# Substitutions in a nanobody against a Micromonospora Rho termination factor-like protein

The target was the Rho termination factor-like N-terminal domain-containing protein from Micromonospora.

Target sequence: MNGRDATADAVDRLATMASRAEGTAYLSPWPLRDLRELAAELGLRGVGALRKAELVERLVEHTIGYRLTSTALRRR

Starting nanobody, numbered sequentially rather than by an antibody scheme: QLQLVESGGGLVQPGGSLRLSCEASGFNFAILIDYWYRQAPGKQRELVAFITSRGRIKYADSVKGRFTISRDNAKNTVYLQMNSLRPEDTAIYYCAKIALVWGVFDKYWGKGTPVTVSS

In silico complex, binder last:
């Protein structure tokens, strides 16, 4: 990213997304190296052996999925 | 829940300095990225600076060389040292953090601390 940090921008966008499908569509085009860098910035561990599709799924669950579940529980 | 509290704002003359602080409090949390934003009257909120847990730092061009962001991880506090302040730096300054709270990723916002740079 010219003059921007792509990882920090992605983290911001993922924090605002409302669906797993949106997150998957956003991350799926990323090169694997960039997805691994994002995972490191987000504190994900144990992802070094994951294939790209698995890493995308893990990132989406970590950034969107758990938040959606947590929000639903708070509303009960 | 994670609460963020900014402090250090106030009135200062042009050329002066201020140091903003933003402390996080709560249970079972880890801070991943710290941000400072600002919003001047009649303008959109803009990013001022960020620092990641891995130590990467970026500044808006308008503040580069005058502002310094830093973290004290032991105190869960991010700082913004603002030097050579100008009237155009007048704004409400907000901290924001990306954090894991009980393992749940989200973005949290402080309430803001006003900064006025005027003679």
């Amino acid at each position: 990213m010219n003059g921007r940090d792509a990882t920090a921008d992605a983290v911001d966008r993922l924090a605002t997304m409302a669906s797993r499908a949106e997150g998957t569509a956003y991350l799926s085009p990323w090169p694997l190296r960039d997805l691994r860098e994002l995972a490191a910035e987000l504190g994900l561990r144990g992802v070094g052996a994951l294939r790209k599709a698995e890493l995308v799924e893990r990132l989406v669950e970590h950034t969107i999925g758990y938040r959606l579940t947590s929000t639903a529980l708070r509303r009960r | 829940q994670l609460q963020l509290v900014e402090s250090g704002g106030g009135l200062v003359q042009p050329g002066g300095s201020l140091r903003l602080s933003c402390e996080a409090s709560g249970f079972n949390f880890a801070i991943l990225i710290d941000y400072w934003y600002r919003q001047a009257p009649g303008k959109q909120r803009e990013l001022v600076a960020f620092i990641t847990s891995r130590g990467r730092i970026k500044y808006a061009d308008s503040v580069k060389g005058r502002f310094t962001i830093s973290r004290d991880n032991a105190k869960n506090t991010v700082y913004l040292q603002m030097n050579s302040l100008r009237p155009e730096d007048t704004a409400i300054y907000y901290c924001a953090k990306i954090a894991l709270v009980w393992g749940v990723f989200d973005k949290y916002w402080g309430k803001g601390t006003p900064v006025t740079v005027s003679s």

All structures and binding effects were predicted from computer-modelled interfaces rather than measured.

## L100→F/D106→Y

The first mutant put two aromatic rings into the binder's CDR3, where L100 had rested against target H62 and D106 against target R67. There was reason to expect weaker binding than in the starting design, which was kept.

The mutant could not be placed reliably on the target. The rings may have crowded the loop, or target R67 may have favored an acidic neighbor.

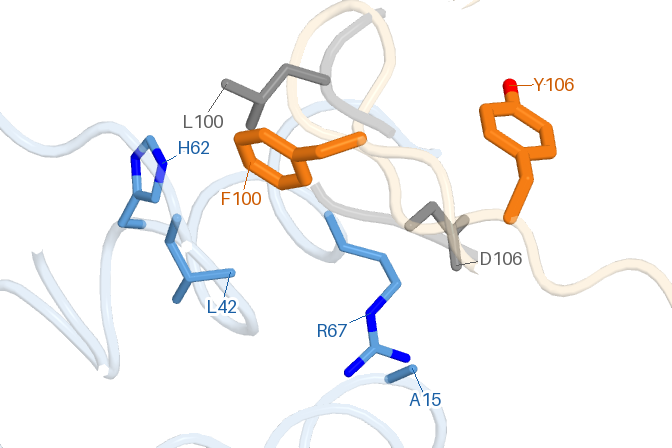
L100→F/D106→Y near target A15, L42, H62 and R67, with old side chains in gray, new ones in orange and target residues in blue. Each close-up shows one of several predicted models, with close polar atoms joined by dashes; the description keeps to bonds found in a majority of the models.

## L32→R/Y35→R

In CDR1, L32 had touched target L42, while Y35 only grazed target A8, V11 and D12. The pair was worth a look because it was predicted to impair binding, leaving the starting design ahead.

No dependable complex emerged. Although arginine could in principle pair with target D12, long charged side chains probably suited the neighboring nonpolar surface poorly.

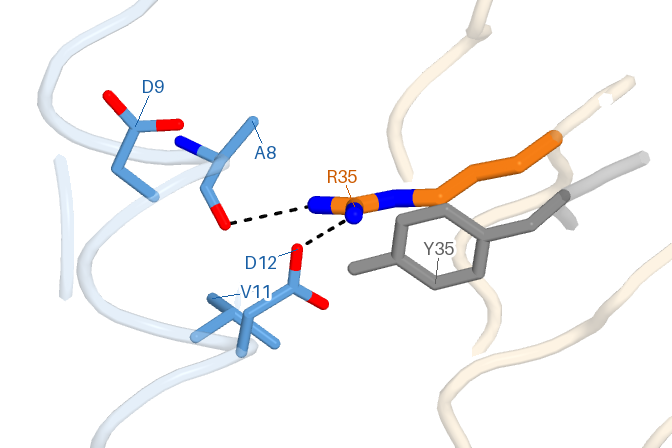
Y35→R beside target A8, D9, V11 and D12.

## F105→L/K107→S

F105 in CDR3 had sat among target V11, A15, L42 and T63, a largely nonpolar patch formed by helices. Binder K107 had made a salt bridge with target D12. This mutant was predicted to be far less able to bind than the starting design and was dropped.

Its position on the target was uncertain. Serine could not preserve the salt bridge, and leucine offered less surface than phenylalanine, but the pairing did not show whether both substitutions mattered.

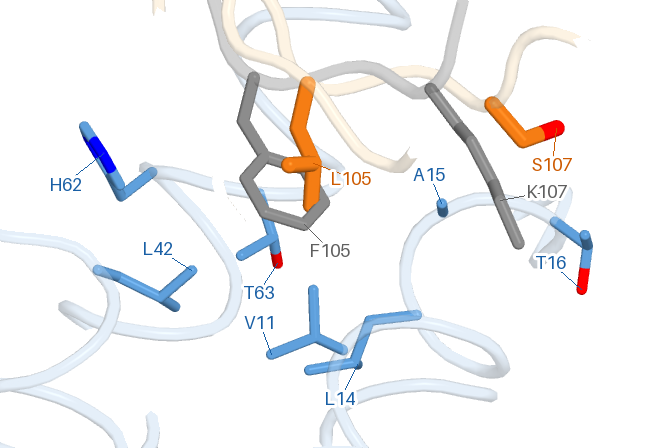
F105→L/K107→S with target V11, A15, T16, L42 and T63.

## L32→N/F105→V

Both L32 in CDR1 and F105 in CDR3 had touched target L42, with F105 also reaching target V11, A15 and T63. Swapping in asparagine and valine was expected to leave a much weaker binder, so the starting design stayed.

The model gave no trustworthy contacts. Valine may have been too short to reach across the patch, and asparagine put a polar amide where a hydrocarbon side chain had been.

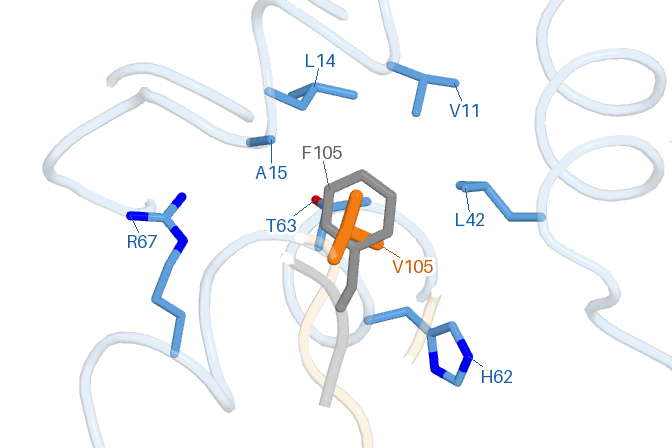
F105→V facing target V11, L14, A15, L42 and T63.

## L32→I/R54→K

L32 had lain against target L42, and R54 in CDR2 had touched target A40 and formed a salt bridge with target E41. In this mutant, predicted recognition of the target was far better, and it became the best design so far.

I32 still touched target L42, while K54 met target E41 without a salt bridge in this model. Binder I33 gained contact with target A8, and binder I98 with target D12 and A15, although binder T52 lost its hydrogen bond and packing with target E41. The nanobody may have settled more closely against the target's first helix, but neither substitution could be credited alone.

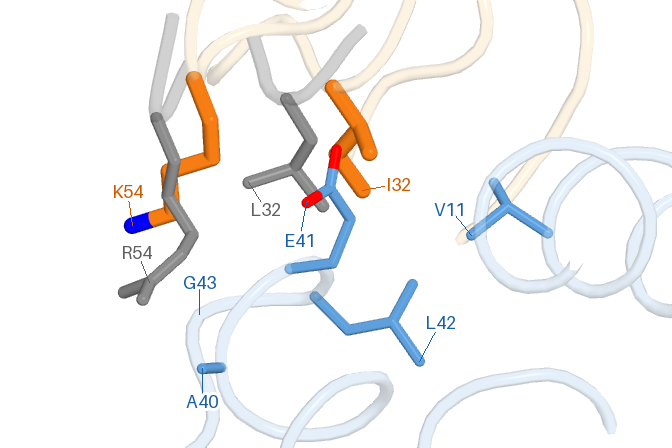
L32→I/R54→K near target V11, A40, E41 and L42.

## R56→K/I57→T

In CDR2, R56 had formed salt bridges with target D5 and E41, whereas I57 had no consistent contact. There was reason to expect much weaker binding than in the best design so far, and the pair was set aside.

No reliable binding arrangement was found. Lysine retained the positive charge, so arginine's reach and broad guanidinium group may have mattered for joining the two acids. An effect of T57 on loop shape also remained possible.

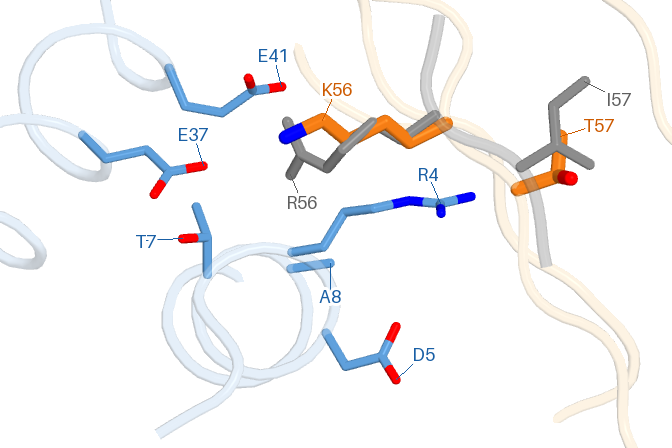
R56→K/I57→T with target R4, D5, E37 and E41.

## I32→Y/R56→N

Binder I32 had touched target L42, and binder R56 had linked target D5 and E41. This mutant merited attention because it was predicted to impair binding severely, and it was not kept.

Y32 remained against target L42 and added a hydrogen bond to its backbone. N56 touched target R4 but made no salt bridges. Binder I98 also lost target D12, and binder F105 lost target L14. The added hydrogen bond apparently could not offset the missing charge pairs and packing.

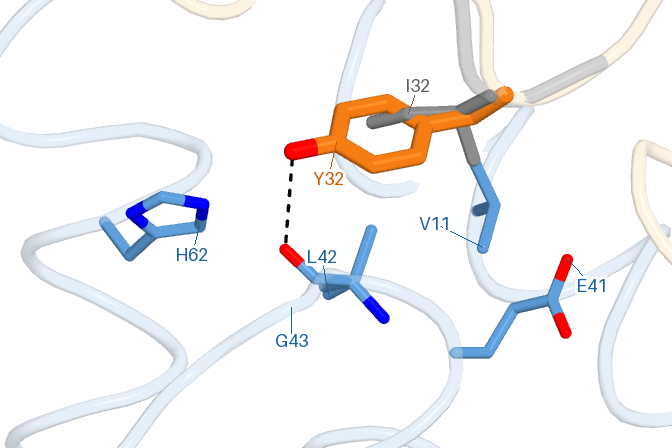
I32→Y beside target V11, E41, L42 and H62.

## R56→Y/I98→Y

Tyrosine replaced both R56, the partner of target D5 and E41, and I98 in CDR3, which had touched target V11, D12 and A15. The mutant was predicted to be far less able to bind, leaving the best design so far unchanged.

Its contacts could not be assigned with confidence. Position 56 had lost its charge, and a large ring at position 98 may have held the binder away from the target's first helix.

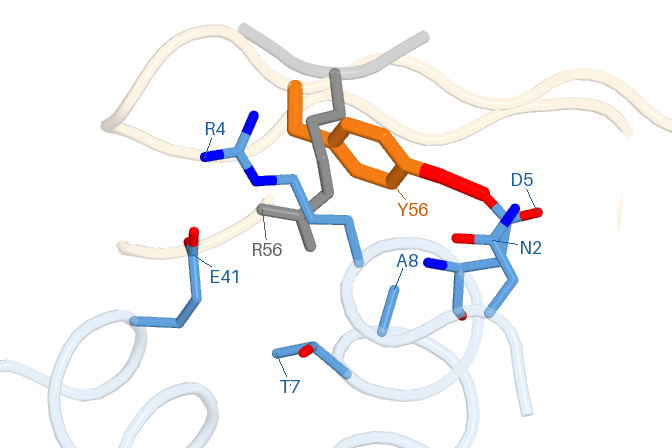
R56→Y near target R4, D5, A8 and E41.

## R56→N/V104→E

This mutant again removed the arginine facing target D5 and E41, and changed V104 in CDR3, which had rested on target R67 and S70. Swapping in the pair was expected to leave a far weaker binder, and neither substitution was carried forward.

The complex was poorly defined. Glutamate might have paired with target R67, but any such benefit seemed insufficient against the loss of R56 and of valine's compact shape.

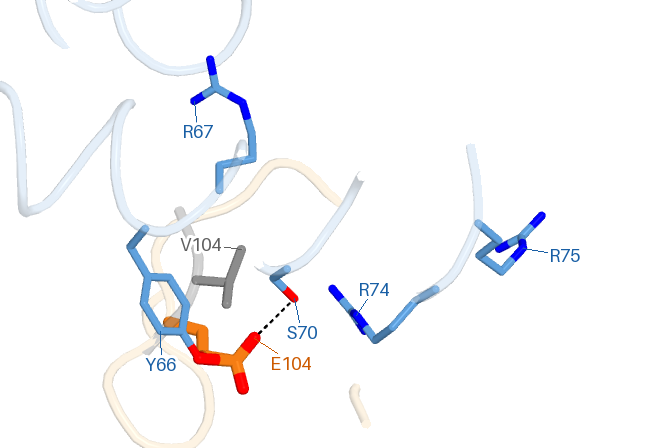
V104→E with target Y66, R67, S70, R74 and R75.

## D106→G

D106 in CDR3 had leaned against target R67. With glycine there, computed recognition of the target was far poorer than in the best design so far, so aspartate was retained.

G106 made no lasting contact. Binder F105 lost a backbone hydrogen bond to target R67, and binder I98 lost target D12 and A15. In CDR2, T52 regained its hydrogen bond to target E41 and K58 touched target D5. Because the losses spread along CDR3, glycine probably loosened a loop that aspartate had helped to position.

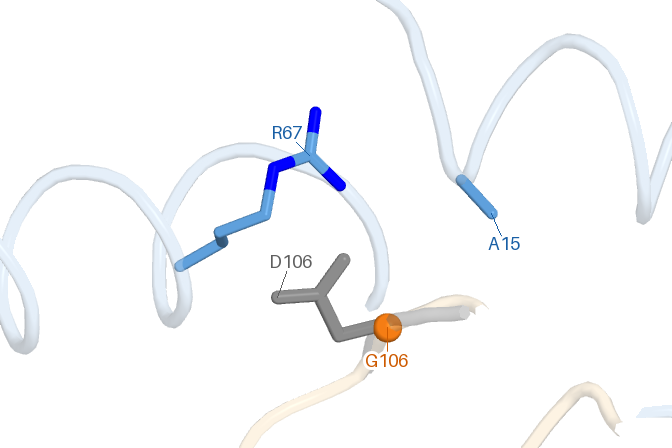
D106→G near target A15 and R67.

## K58→Y/F105→L

K58 in CDR2 had touched target M1. F105 had covered target V11, L14, A15, L42 and T63, with a backbone hydrogen bond to target R67. There was reason to expect stronger binding, and this mutant became the best design so far, retaining I32 and K54.

Y58 had no persistent target contact. L105 kept target A15, L42 and T63 and the backbone bond, and binder K107 gained target T16. Meanwhile, binder I32 lost target L42, binder L100 lost target H62, and binder Y35 lost a hydrogen bond to target D12.

These contacts did not explain the gain. Leucine was evidently acceptable at position 105 here, which cast suspicion on K107→S in the earlier pairing.

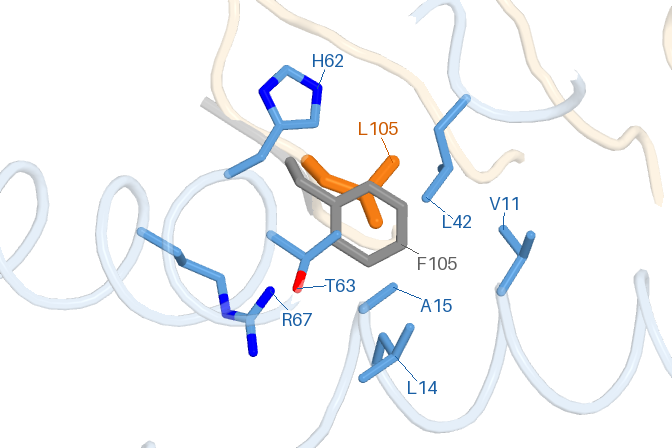
F105→L among target V11, L14, A15, L42, T63 and R67.

## K54→R/V104→Q

Binder K54 had touched target E41, and binder V104 had touched target R67 and S70. The pair was notable because it was predicted to impair binding greatly relative to the best design so far, and it was dropped.

R54 recovered target A40 and the salt bridge with target E41, while Q104 lay against target Y66 and R67. Binder S53 gained a hydrogen bond to target E41, and binder L105 reached target L14. The richer contacts did not account for the result, though flexible, polar glutamine may have fitted less well than valine.

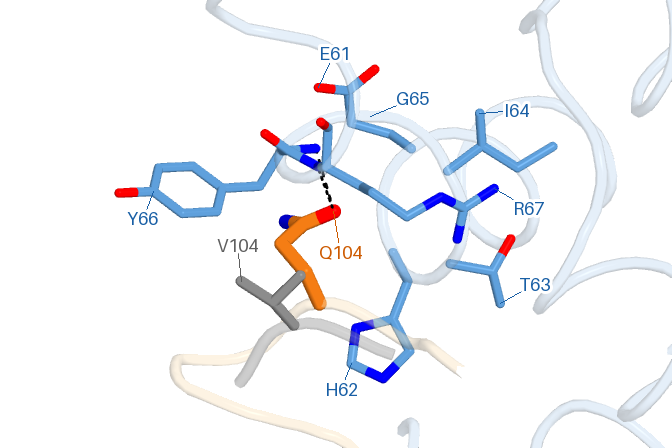
V104→Q beside target H62, T63, Y66 and R67.

## R56→Y

Here R56, with its salt bridges to target D5 and E41, was replaced on its own. The mutant was predicted to be much less able to bind than the best design so far, so arginine stayed.

Y56 touched target R4 and D5 and hydrogen-bonded to the latter. Binder I32 and S53 gained contacts with target E41, and binder Y35 a hydrogen bond to target D12, while binder F50 lost target D5. Neutral contacts apparently could not replace arginine's link between an acidic loop residue and an acidic helix residue.

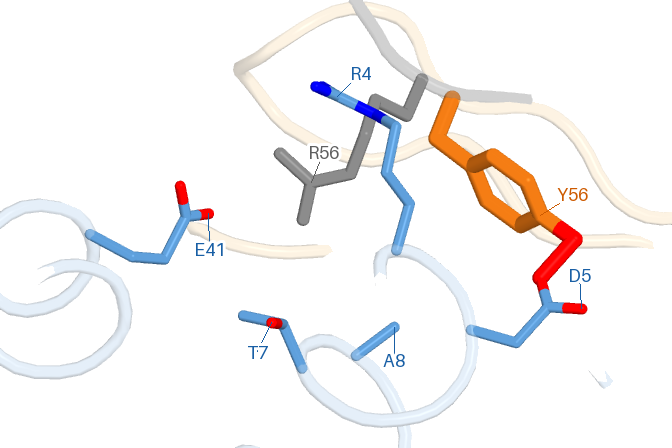
R56→Y with target R4, D5, T7, A8 and E41.

## L105→I/K107→L

In CDR3, L105 had touched target A15, L42 and T63 and made the backbone bond to target R67. K107 had paired with target D12 and touched target T16. Swapping in isoleucine and leucine was expected to leave a far weaker binder, and both were rejected.

The model did not settle on a convincing placement. As with K107→S, the charge facing target D12 was gone, a plausible shared cause. Isoleucine's branching near the backbone may also have fitted poorly.

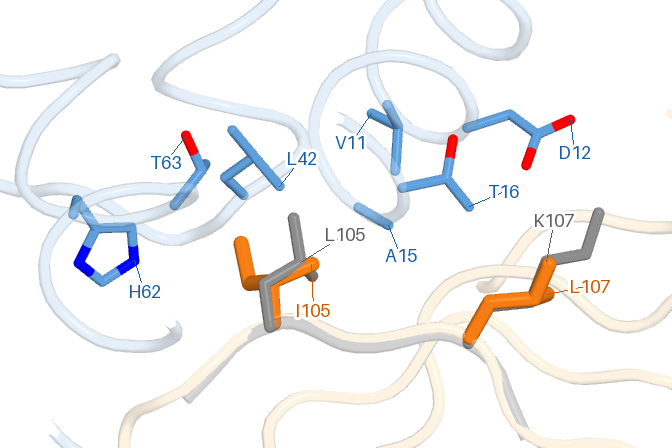
L105→I/K107→L laid onto the earlier design's pose, with target D12, A15, T16, L42 and T63.

## I98→V

I98 in CDR3 had lain against target V11, D12 and A15. In the valine mutant, predicted recognition of the target was better, and it became the best design so far.

V98 kept target V11 and A15 but no longer touched target D12. Binder Y35 regained its hydrogen bond to that aspartate, and binder L105 reached target L14. Trimming one carbon probably made room for a polar partner at target D12 while preserving the useful nonpolar packing.

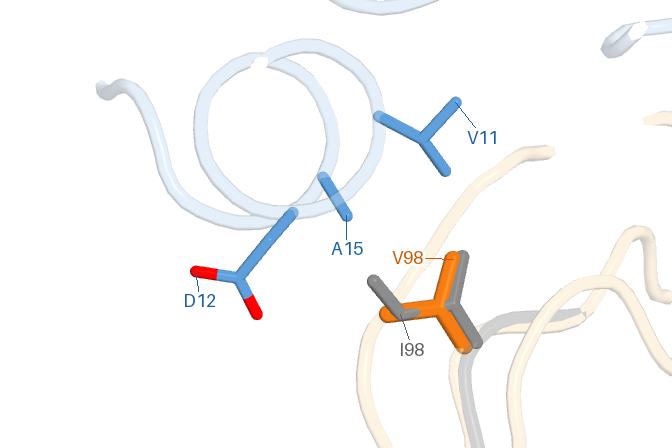
I98→V facing target V11, D12 and A15.

## I33→L

I33 in CDR1 had rested on target A8 and V11. There was reason to expect that leucine made binding weaker than in the best design so far, so isoleucine was kept.

L33 touched the same residues, while binder V104 exchanged target S70 for target Y66. The contacts offered little explanation, although isoleucine's branching may have matched this helix face more closely.

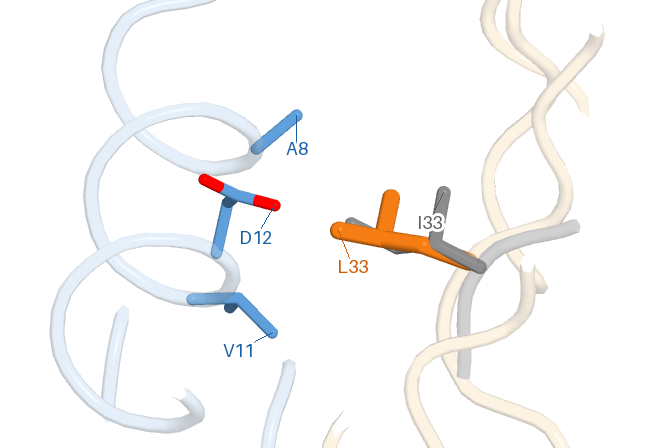
I33→L beside target A8, V11 and D12.

## F50→I/T52→K

In CDR2, F50 had covered target M1, D5 and A8, while T52 only brushed target D5, A8 and E41. This mutant was predicted to be far less able to bind and was not carried forward.

I50 made no stable contact. K52 formed a salt bridge with target D5 and touched target A8. Binder I32 gained target E41, but binder R56 lost its salt bridge to that residue. Removing the ring probably cost useful packing, and the added lysine may have competed with R56.

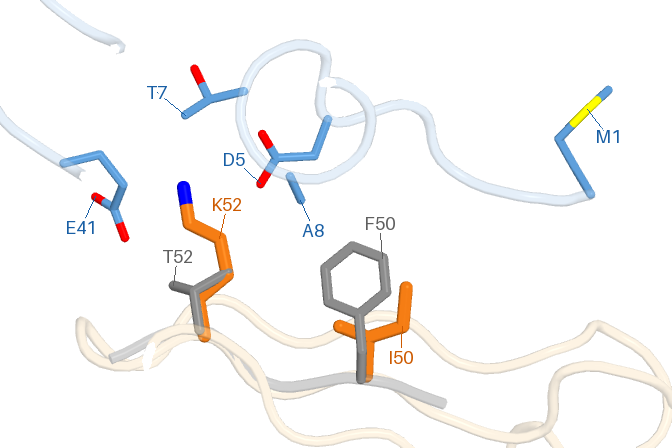
F50→I/T52→K near target M1, D5, A8 and E41.

## V104→Q/D106→G

Both CDR3 residues had touched target R67, and V104 had also reached target S70. Swapping in glutamine and glycine was expected to leave a weaker binder, so the best design so far stood.

Q104 lay against target Y66 and R67, while G106 only skimmed target A15. Losing the aspartate beside target R67 probably contributed. The predicted setback was smaller than for D106→G alone in an earlier design, suggesting that its cost depended on the surrounding sequence.

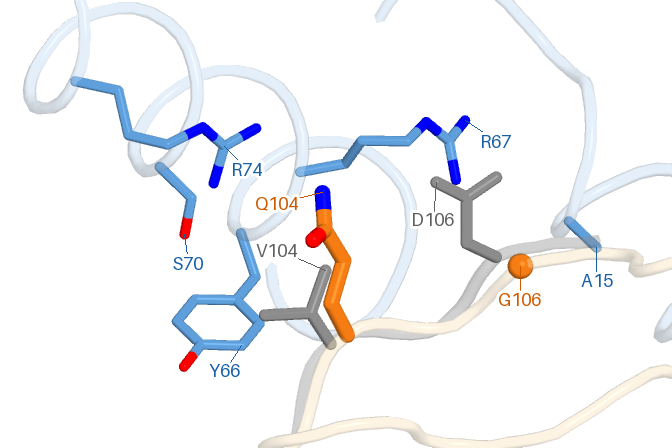
V104→Q/D106→G with target A15, Y66, R67 and S70.

## F50→E/L105→S

Binder F50 had covered target M1, D5 and A8. Binder L105 had touched target L14, A15, L42 and T63, with its backbone bond to target R67. Swapping in two polar residues was predicted to weaken binding greatly, and the mutant was discarded.

No credible complex was obtained. Glutamate may have been repelled by target D5, and serine was probably too small and polar for the patch between the helices.

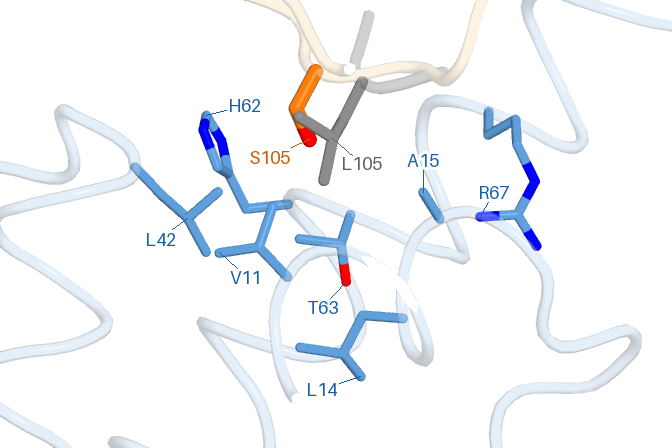
L105→S facing target L14, A15, L42, T63 and R67.

## L32→I/R54→K/K58→Y/I98→V/F105→L

The best design overall carried these five substitutions and was predicted to bind far better than the starting nanobody. Its interface was modelled with confidence.

Final sequence: QLQLVESGGGLVQPGGSLRLSCEASGFNFAIIIDYWYRQAPGKQRELVAFITSKGRIYYADSVKGRFTISRDNAKNTVYLQMNSLRPEDTAIYYCAKVALVWGVLDKYWGKGTPVTVSS

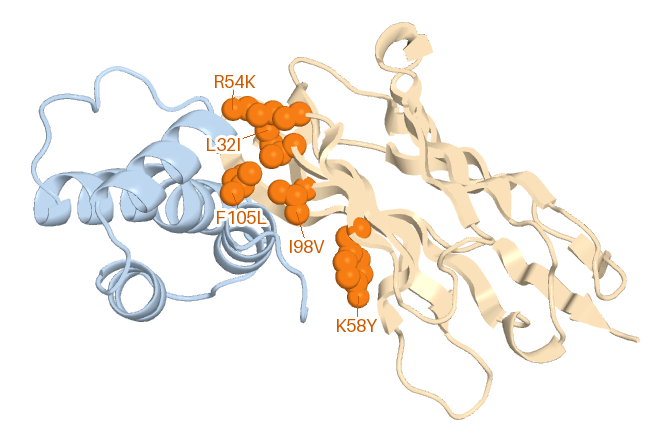
The whole final complex, with the target in pale blue, the binder in pale orange and the side chains that differ from the start as orange spheres.

## What the predictions favored

The predictions favored closely fitted aliphatic side chains against the target's helices. Binder I32, I33 and V98 gathered around target V11, with I33 also reaching target A8 and V98 reaching target A15. Small differences in shape mattered: valine outperformed isoleucine at position 98, and isoleucine outperformed leucine at position 33. Position 105 suited leucine or phenylalanine against target L14, A15, L42 and T63. The ring of binder F50 covered target M1, D5 and A8, with framework L47 also touching target M1.

Around this core, the favored designs matched the target's acids. Binder R56 bridged target D5 and E41, binder K54 paired with target E41, and binder K107 and Y35 met target D12 through a salt bridge and a hydrogen bond, respectively. Target R67 was best served by a compact V104, an acidic D106 and the backbone hydrogen bond from position 105.

The predictions argued against replacing binder R56 or putting glycine at position 106, each supported by a single substitution. Paired substitutions gave less direct warnings against removing F50 or K107, placing a bulky ring at position 98, or introducing polar side chains at positions 32, 104 and 105. Extra hydrogen bonds or salt bridges were an unreliable guide by themselves, since several mutants gained them and were still predicted to bind much more weakly.